A tryptophan on a helix of the acylphosphatase from Katanobacteria marks the site considered here, together with a neighbouring arginine, a glycine-rich loop, and a second loop bearing a methionine and a phenylalanine. Structures and changes in binding alike are predictions, and none has been measured.

The target sequence: MKCVKCIVSGKVQGVGFRWSVKHEADTLKIKGYAENLSDGSVEILACGDNGNIEKIMEWLNKGGPMFAKIGNVRLHEVSLDQMPDTFETR

The starting design, a 66-residue minibinder: DLLKYYLEYLQVKERIKIVKKEIKAAKASGESNAPRKIRNLREALREFRNRLRELRRLMREAAAAQ

Predicted starting complex, target first:
């Protein structure tokens, strides 16, 4: 079980990207959120099994959904006081 | 370019179908969080519909450039 936070840049807002991340996360039992930032990027908090975190990161690095244009994915591991119960778009 | 846009267009249409089904399921669910799920799904639906409009424009532009 680990948590990562990542910033995904590119053409990722207004194109259904956050919903697509939620859909993938739900399949992989990953909890957290996908949130639009004011600079046009999306912040993702992803908490789950280490193997499933690797799977969702690989999916993003391969381009994520076809209708988004991912430019860069920057991530780091985080520690949380309370684990999220759900994955939500914000 | 034109083929790429058309393939994306078909994928976005498929996503719209899925989102609509999820909205219908959330309305029928009786779950306490259904109103929030529906609001988020309607936002996703709007974003996908906006992308469809953009793809139609891009396909027209690509066809005109040939």
């Amino acid at each position: 079980m680990k948590c990562v936070k990542c910033i995904v840049s590119g053409k990722v807002q207004g194109v259904g990207f956050r919903w697509s991340v939620k859909h993938e996360a739900d399949t992989l039992k990953i909890k957290g959120y996908a949130e639009n930032l004011s600079d046009g990027s999306v912040e993702i908090l992803a908490c789950g099994d280490n193997g499933n975190i690797e799977k969702i990161m690989e999916w993003l690095n391969k381009g994520g959904p076809m209708f988004a244009k991912i430019g860069n994915v920057r991530l780091h591991e985080v520690s949380l006081d309370q684990m999220p119960d759900t994955f939500e778009t914000r | 370019d034109l083929l790429k846009y058309y393939l994306e267009y078909l994928q976005v249409k498929e996503r719209i179908k899925i989102v609509k089904k999820e909205i219908k399921a959330a309305k029928a669910s009786g779950e306490s969080n259904a109103p929030r799920k529906i609001r988020n799904l309607r936002e996703a639906l709007r974003e996908f519909r906006n992308r469809l409009r953009e793809l139609r424009r891009l396909m027209r532009e690509a066809a005109a450039a040939q």

Two binder helices face the site. On the first, E8, Q11, V12 and R15 lie against the target's F67, while R15, I18, V19 and E22 surround the target's W19. On the second, F48 touches both of those rings, and E43 and E47 form salt bridges with the target's R18. Each variant is made from the best design so far, called the parent, and is compared with it. Substitutions are always in the binder.

The first variant combines K4→P, V12→H, N40→T and E54→D, and the predicted outcome is a loss of binding. No reliable pose emerges, so only the old contacts offer clues. V12 rests on the target's F67 and E54 pairs with the target's K11, whereas K4 and N40 only graze the surface. Proline may disturb the first helix, and histidine puts a polar ring into a nonpolar contact, but no single substitution can be blamed.

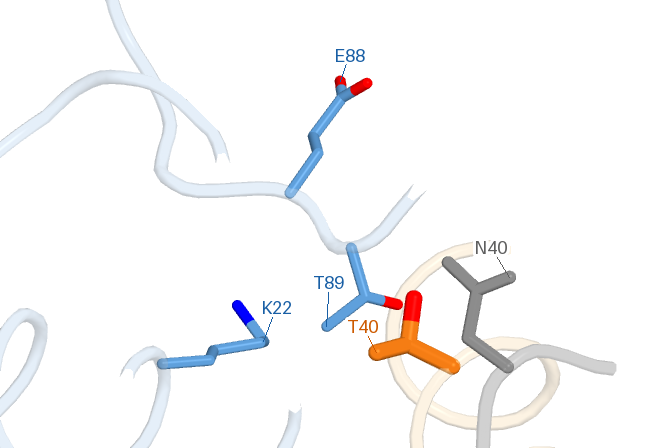
N40→T near the target's K22, E88 and T89, with the old side chain gray, the new one orange and target residues blue. Dashes in these pictures mark polar contacts in a single prediction; the discussion ignores those that don't recur across predictions.

For E8→R, the model expects binding to rise. The glutamate packs only against the target's F67. Arginine reaches both M66 and F67 and hydrogen-bonds to the M66 backbone, while the binder's R51 picks up contacts with the target's V15 and F67. A longer side chain with more hydrocarbon plausibly suits this greasy loop better than a carboxylate does. R8 is carried forward.

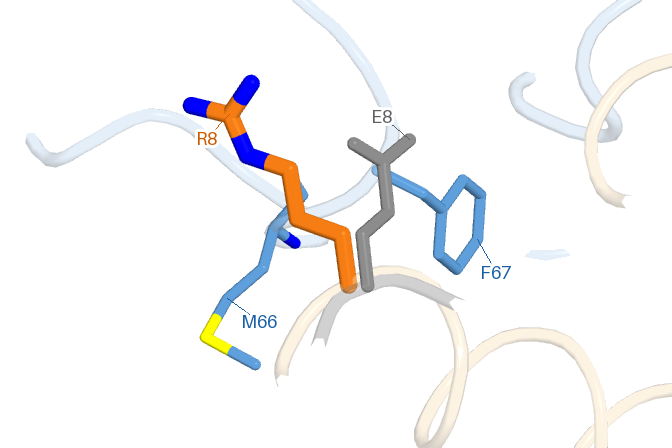
E8→R beside the target's M66 and F67.

A variant with Q11→R, E22→S, F48→M and R51→E is set against the new parent, and its computed binding is far inferior. The model cannot place it with confidence. In the parent, Q11 and R51 hydrogen-bond to the backbone of the target's M66 and F67 respectively, E22 hydrogen-bonds to the target's W19, and F48 lies against both aromatic rings. All these contacts are put at risk together.

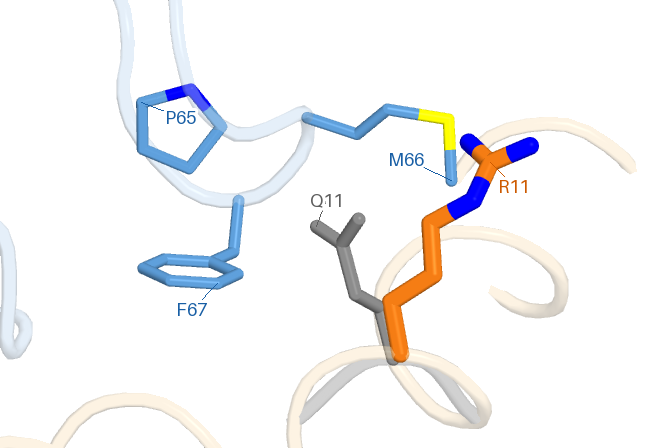
Q11→R, laid onto the parent's pose, with the target's P65, M66 and F67.

The predicted outcome of V19→M, A44→V, E47→L and F48→W together is a large loss of binding, again without a dependable pose. The binder's V19, A44 and F48 all touch the target's W19, and enlarging them at once may crowd it. Leucine also lacks the carboxylate with which E47 holds the target's R18 and G16 backbone. Either problem could contribute.

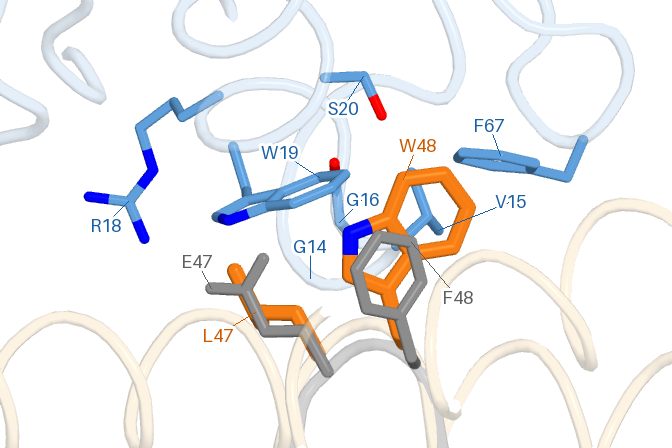
F48→W and E47→L, laid onto the parent's pose, with the target's G14 to G16, R18, W19, S20 and F67.

For L55→A, the model expects binding to fall sharply. Neither leucine nor alanine makes a lasting contact with the target from this position on the second helix, so the interface does not explain the result. One possibility is that the leucine helps hold the binder's helices in register.

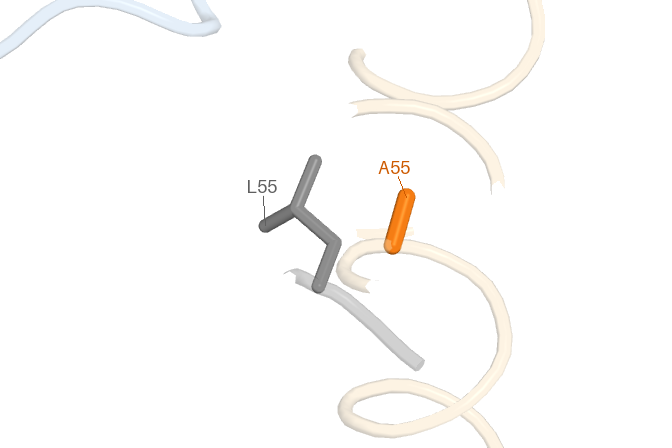
L55→A, with no target residue near enough to be drawn.

When R15→Y, E22→Q, A44→S and R51→N are tested together, computed binding is superior to the parent's. Tyrosine takes over the packing against the target's W19 and F67. Q22 keeps the hydrogen bond to W19 and adds packing, and S44 touches that ring as alanine did. N51 trades the arginine's contacts for a hydrogen bond to the backbone of the target's V15. It also removes a positive charge near the target's K11, which may help, although the binder's E54 loses its salt bridge to that lysine. The credit cannot be divided, and all four substitutions pass into the new parent.

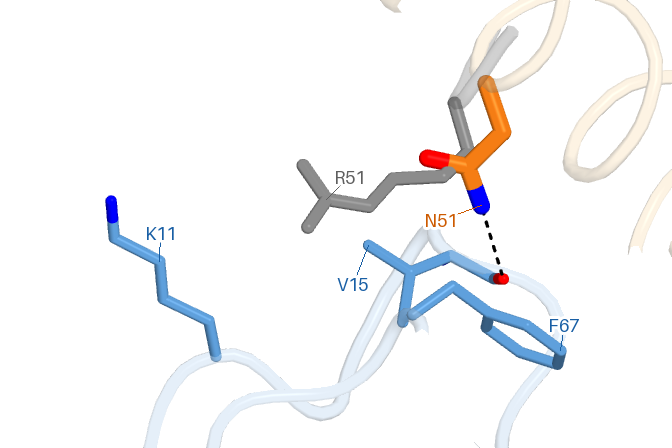
R51→N among the target's K11, V15 and F67.

The outcome of E47→R is a large predicted loss of binding, and no convincing pose is found. E47 lies on the target's G14 and V15, hydrogen-bonds to the G16 backbone and pairs with R18. In acylphosphatases this loop and arginine cradle the substrate's phosphate. A carboxylate is a natural fit for such a pocket, whereas arginine would probably be repelled.

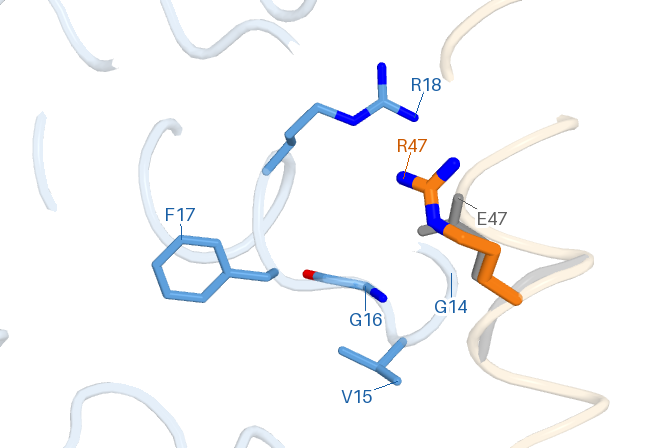
E47→R, laid onto the parent's pose, with the target's loop G14 to G16, F17 and R18.

For S44→N, the model expects a steep fall in binding. Asparagine still touches the target's W19 and adds a hydrogen bond to T89, and a few new contacts form elsewhere. However, the binder's Q11 loses its hold on the target's M66 and F67. The larger side chain may shift the whole binder, so that a local gain costs contacts across the site.

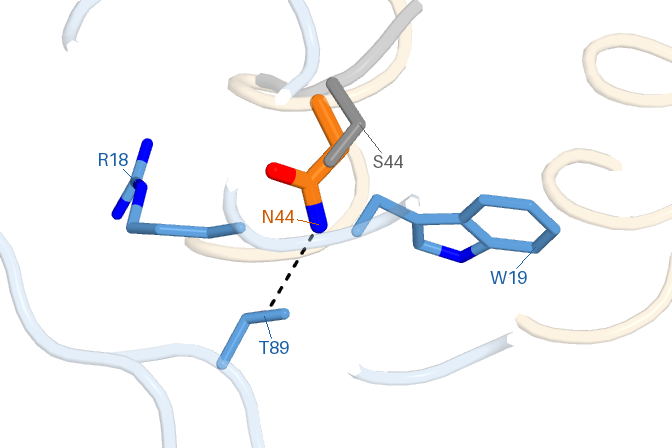
S44→N with the target's R18, W19 and T89.

Against the same parent, the N51→D variant is far inferior in predicted binding. Aspartate touches the target's F67 but gives up the hydrogen bond to the V15 backbone. The binder's Q11 again comes away from M66 and F67, despite new contacts such as a salt bridge from the binder's K37 to the target's E88. The two side chains are nearly the same shape, so the likely cause is the exchange of a neutral hydrogen-bond donor for a negative charge.

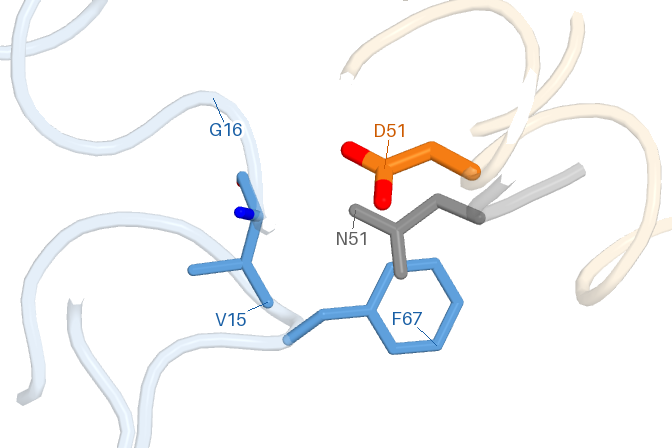
N51→D with the target's V15, G16 and F67.

Combining L7→A, E43→T, E47→N and N51→D gives a large predicted loss of binding and no trustworthy pose. Both glutamates that pair with the target's R18 are gone, and alanine shortens a side chain that rests on the target's M66. Since N51→D is very costly alone, this variant says little about the other substitutions.

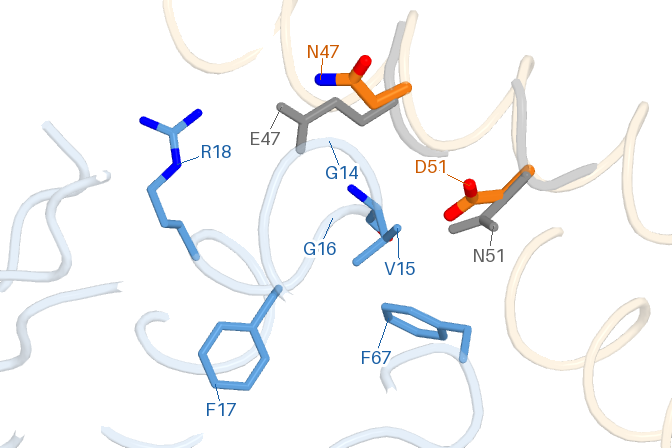
E47→N and N51→D, laid onto the parent's pose, with the target's G14 to R18 and F67.

For Q11→F, the model expects binding to fall. Phenylalanine still packs against the target's M66, but it loses the contact with F67 and cannot reproduce glutamine's hydrogen bond to the M66 backbone. A new salt bridge between the binder's R36 and the target's E88 does not make up the difference. Even a hydrophobic loop has polar backbone atoms, and glutamine appears to exploit them.

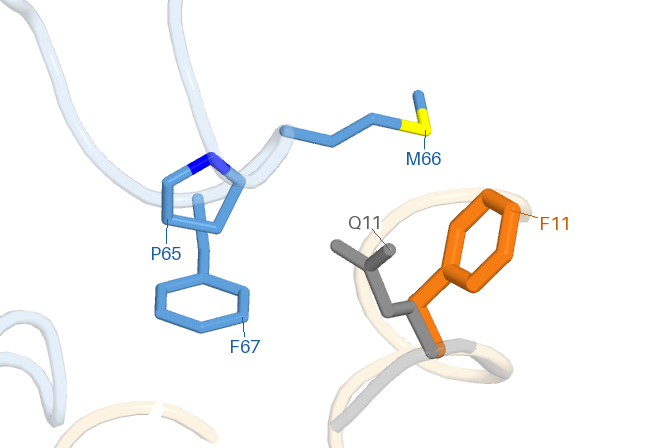
Q11→F beside the target's P65, M66 and F67.

The E47→L variant, set against the parent, proves far inferior in computed binding. Leucine retains only the contact with the target's G14, losing V15, the hydrogen bond to G16 and the salt bridge to R18. The binder's E43 also lets go of R18, although the R36 bridge to the target's E88 appears again. With both arginine and leucine faring badly here, the pocket seems to call for a negative charge.

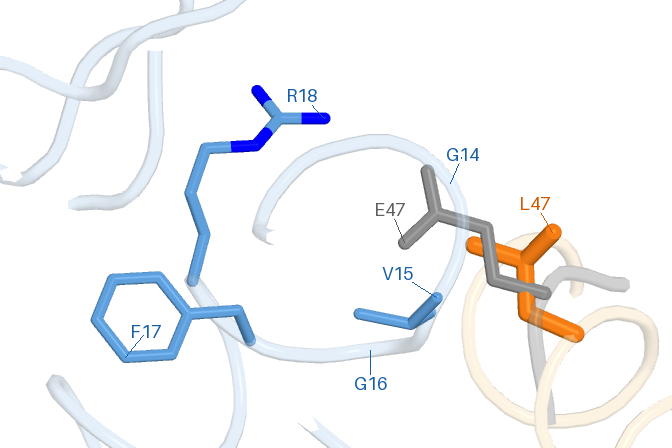
E47→L with the target's G14, V15, G16, F17 and R18.

The predicted outcome of Y15→S is no real change in binding, and the parent keeps its tyrosine. That ring packs against the target's W19 and F67, which serine scarcely reaches. The lost contact would suggest a penalty, yet none is evident. Tyrosine may therefore have contributed little to the earlier gain in which it took part.

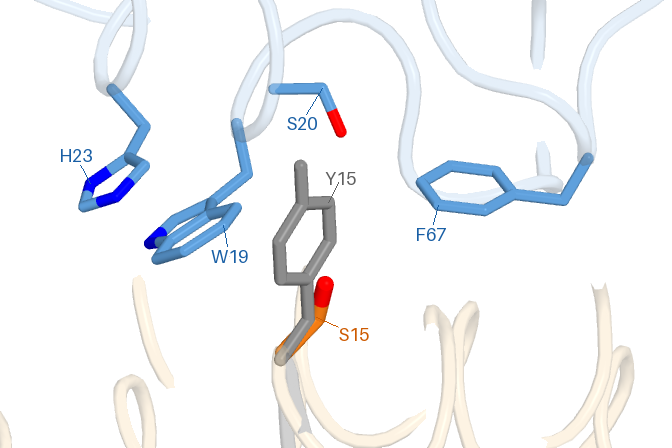
Y15→S with the target's W19, S20, H23 and F67.

For L41→S, the model expects binding to drop. Leucine only brushes the target's W19, serine makes no persistent contact, and the binder's R36 once more pairs with the target's E88. So small a change at the interface hardly accounts for the result. Leucine may instead support the binder's own fold, since serine is both less hydrophobic and less inclined to form a helix.

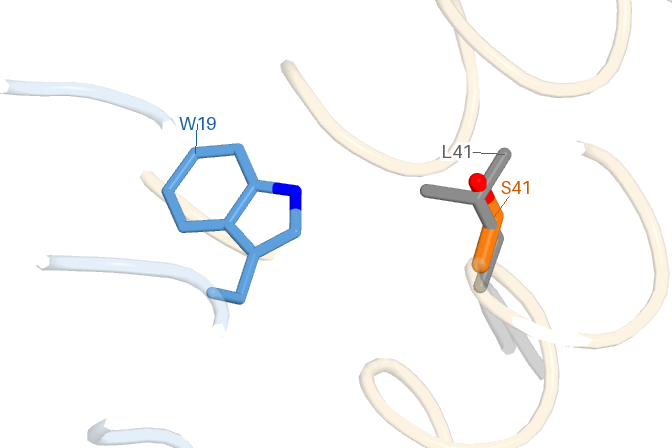
L41→S near the target's W19.

A variant carrying R8→M, Q11→V, V19→Y and S44→L is far inferior to the parent in predicted binding, and its pose is unresolved. The parent's R8 and Q11 both touch the target's M66, and valine cannot make glutamine's hydrogen bond there. Tyrosine and leucine each add bulk against the target's W19. These are plausible liabilities, but their effects cannot be separated.

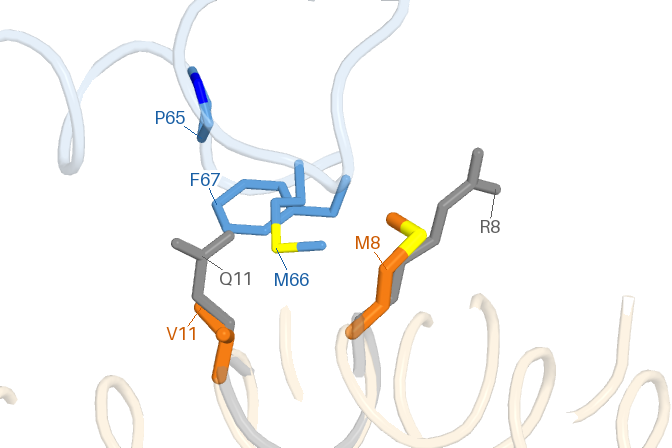
R8→M and Q11→V, laid onto the parent's pose, with the target's P65, M66 and F67.

The outcome of R8→M alone is a predicted gain in binding. In this parent, arginine only packs on the target's M66, whereas methionine covers both M66 and F67. The salt bridge from the binder's R36 to the target's E88 also forms, but it occurs in weaker variants too. The progression from glutamate to arginine to methionine suggests that position 8 benefits from flexible nonpolar packing and needs no charge. M8 is kept, showing that a useful substitution can be hidden within an unsuccessful combination.

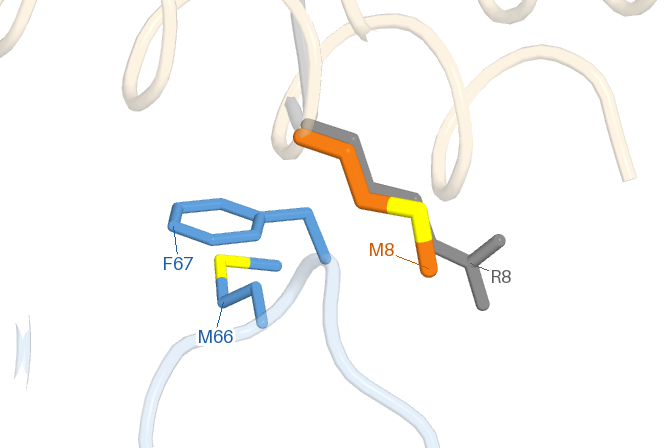
R8→M against the target's M66 and F67.

This last variant is the best overall, with a confidently modelled interface and far better predicted binding than the starting design. It carries E8→M, R15→Y, E22→Q, A44→S and R51→N.

Its sequence: DLLKYYLMYLQVKEYIKIVKKQIKAAKASGESNAPRKIRNLRESLREFRNNLRELRRLMREAAAAQ

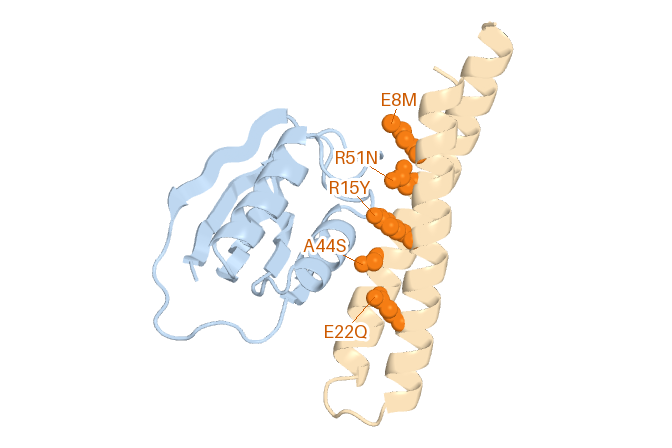
The final complex, with the target pale blue, the binder pale orange and the side chains that differ from the start as orange spheres.

The predictions favor a binder that gives each part of this site its own chemistry. Glutamate at position 47 should meet the target's glycine-rich loop and R18, accompanied by E43, and a neutral amide at 51 should hydrogen-bond to the target's V15 backbone. The target's M66 and F67 are best served by methionine at 8 and glutamine at 11, with the binder's L7 and V12 alongside. Around the target's W19, the model favors a small residue at 44 and tolerates tyrosine or serine at 15. The binder's I18, V19, Q22 and F48 complete that enclosure, though none is tested alone.

The predictions argue against a positive or nonpolar residue at 47, aspartate at 51, an aromatic ring at 11 and extra bulk at 44. They also favor keeping the leucines at 41 and 55, which appear to matter despite making little or no contact with the target.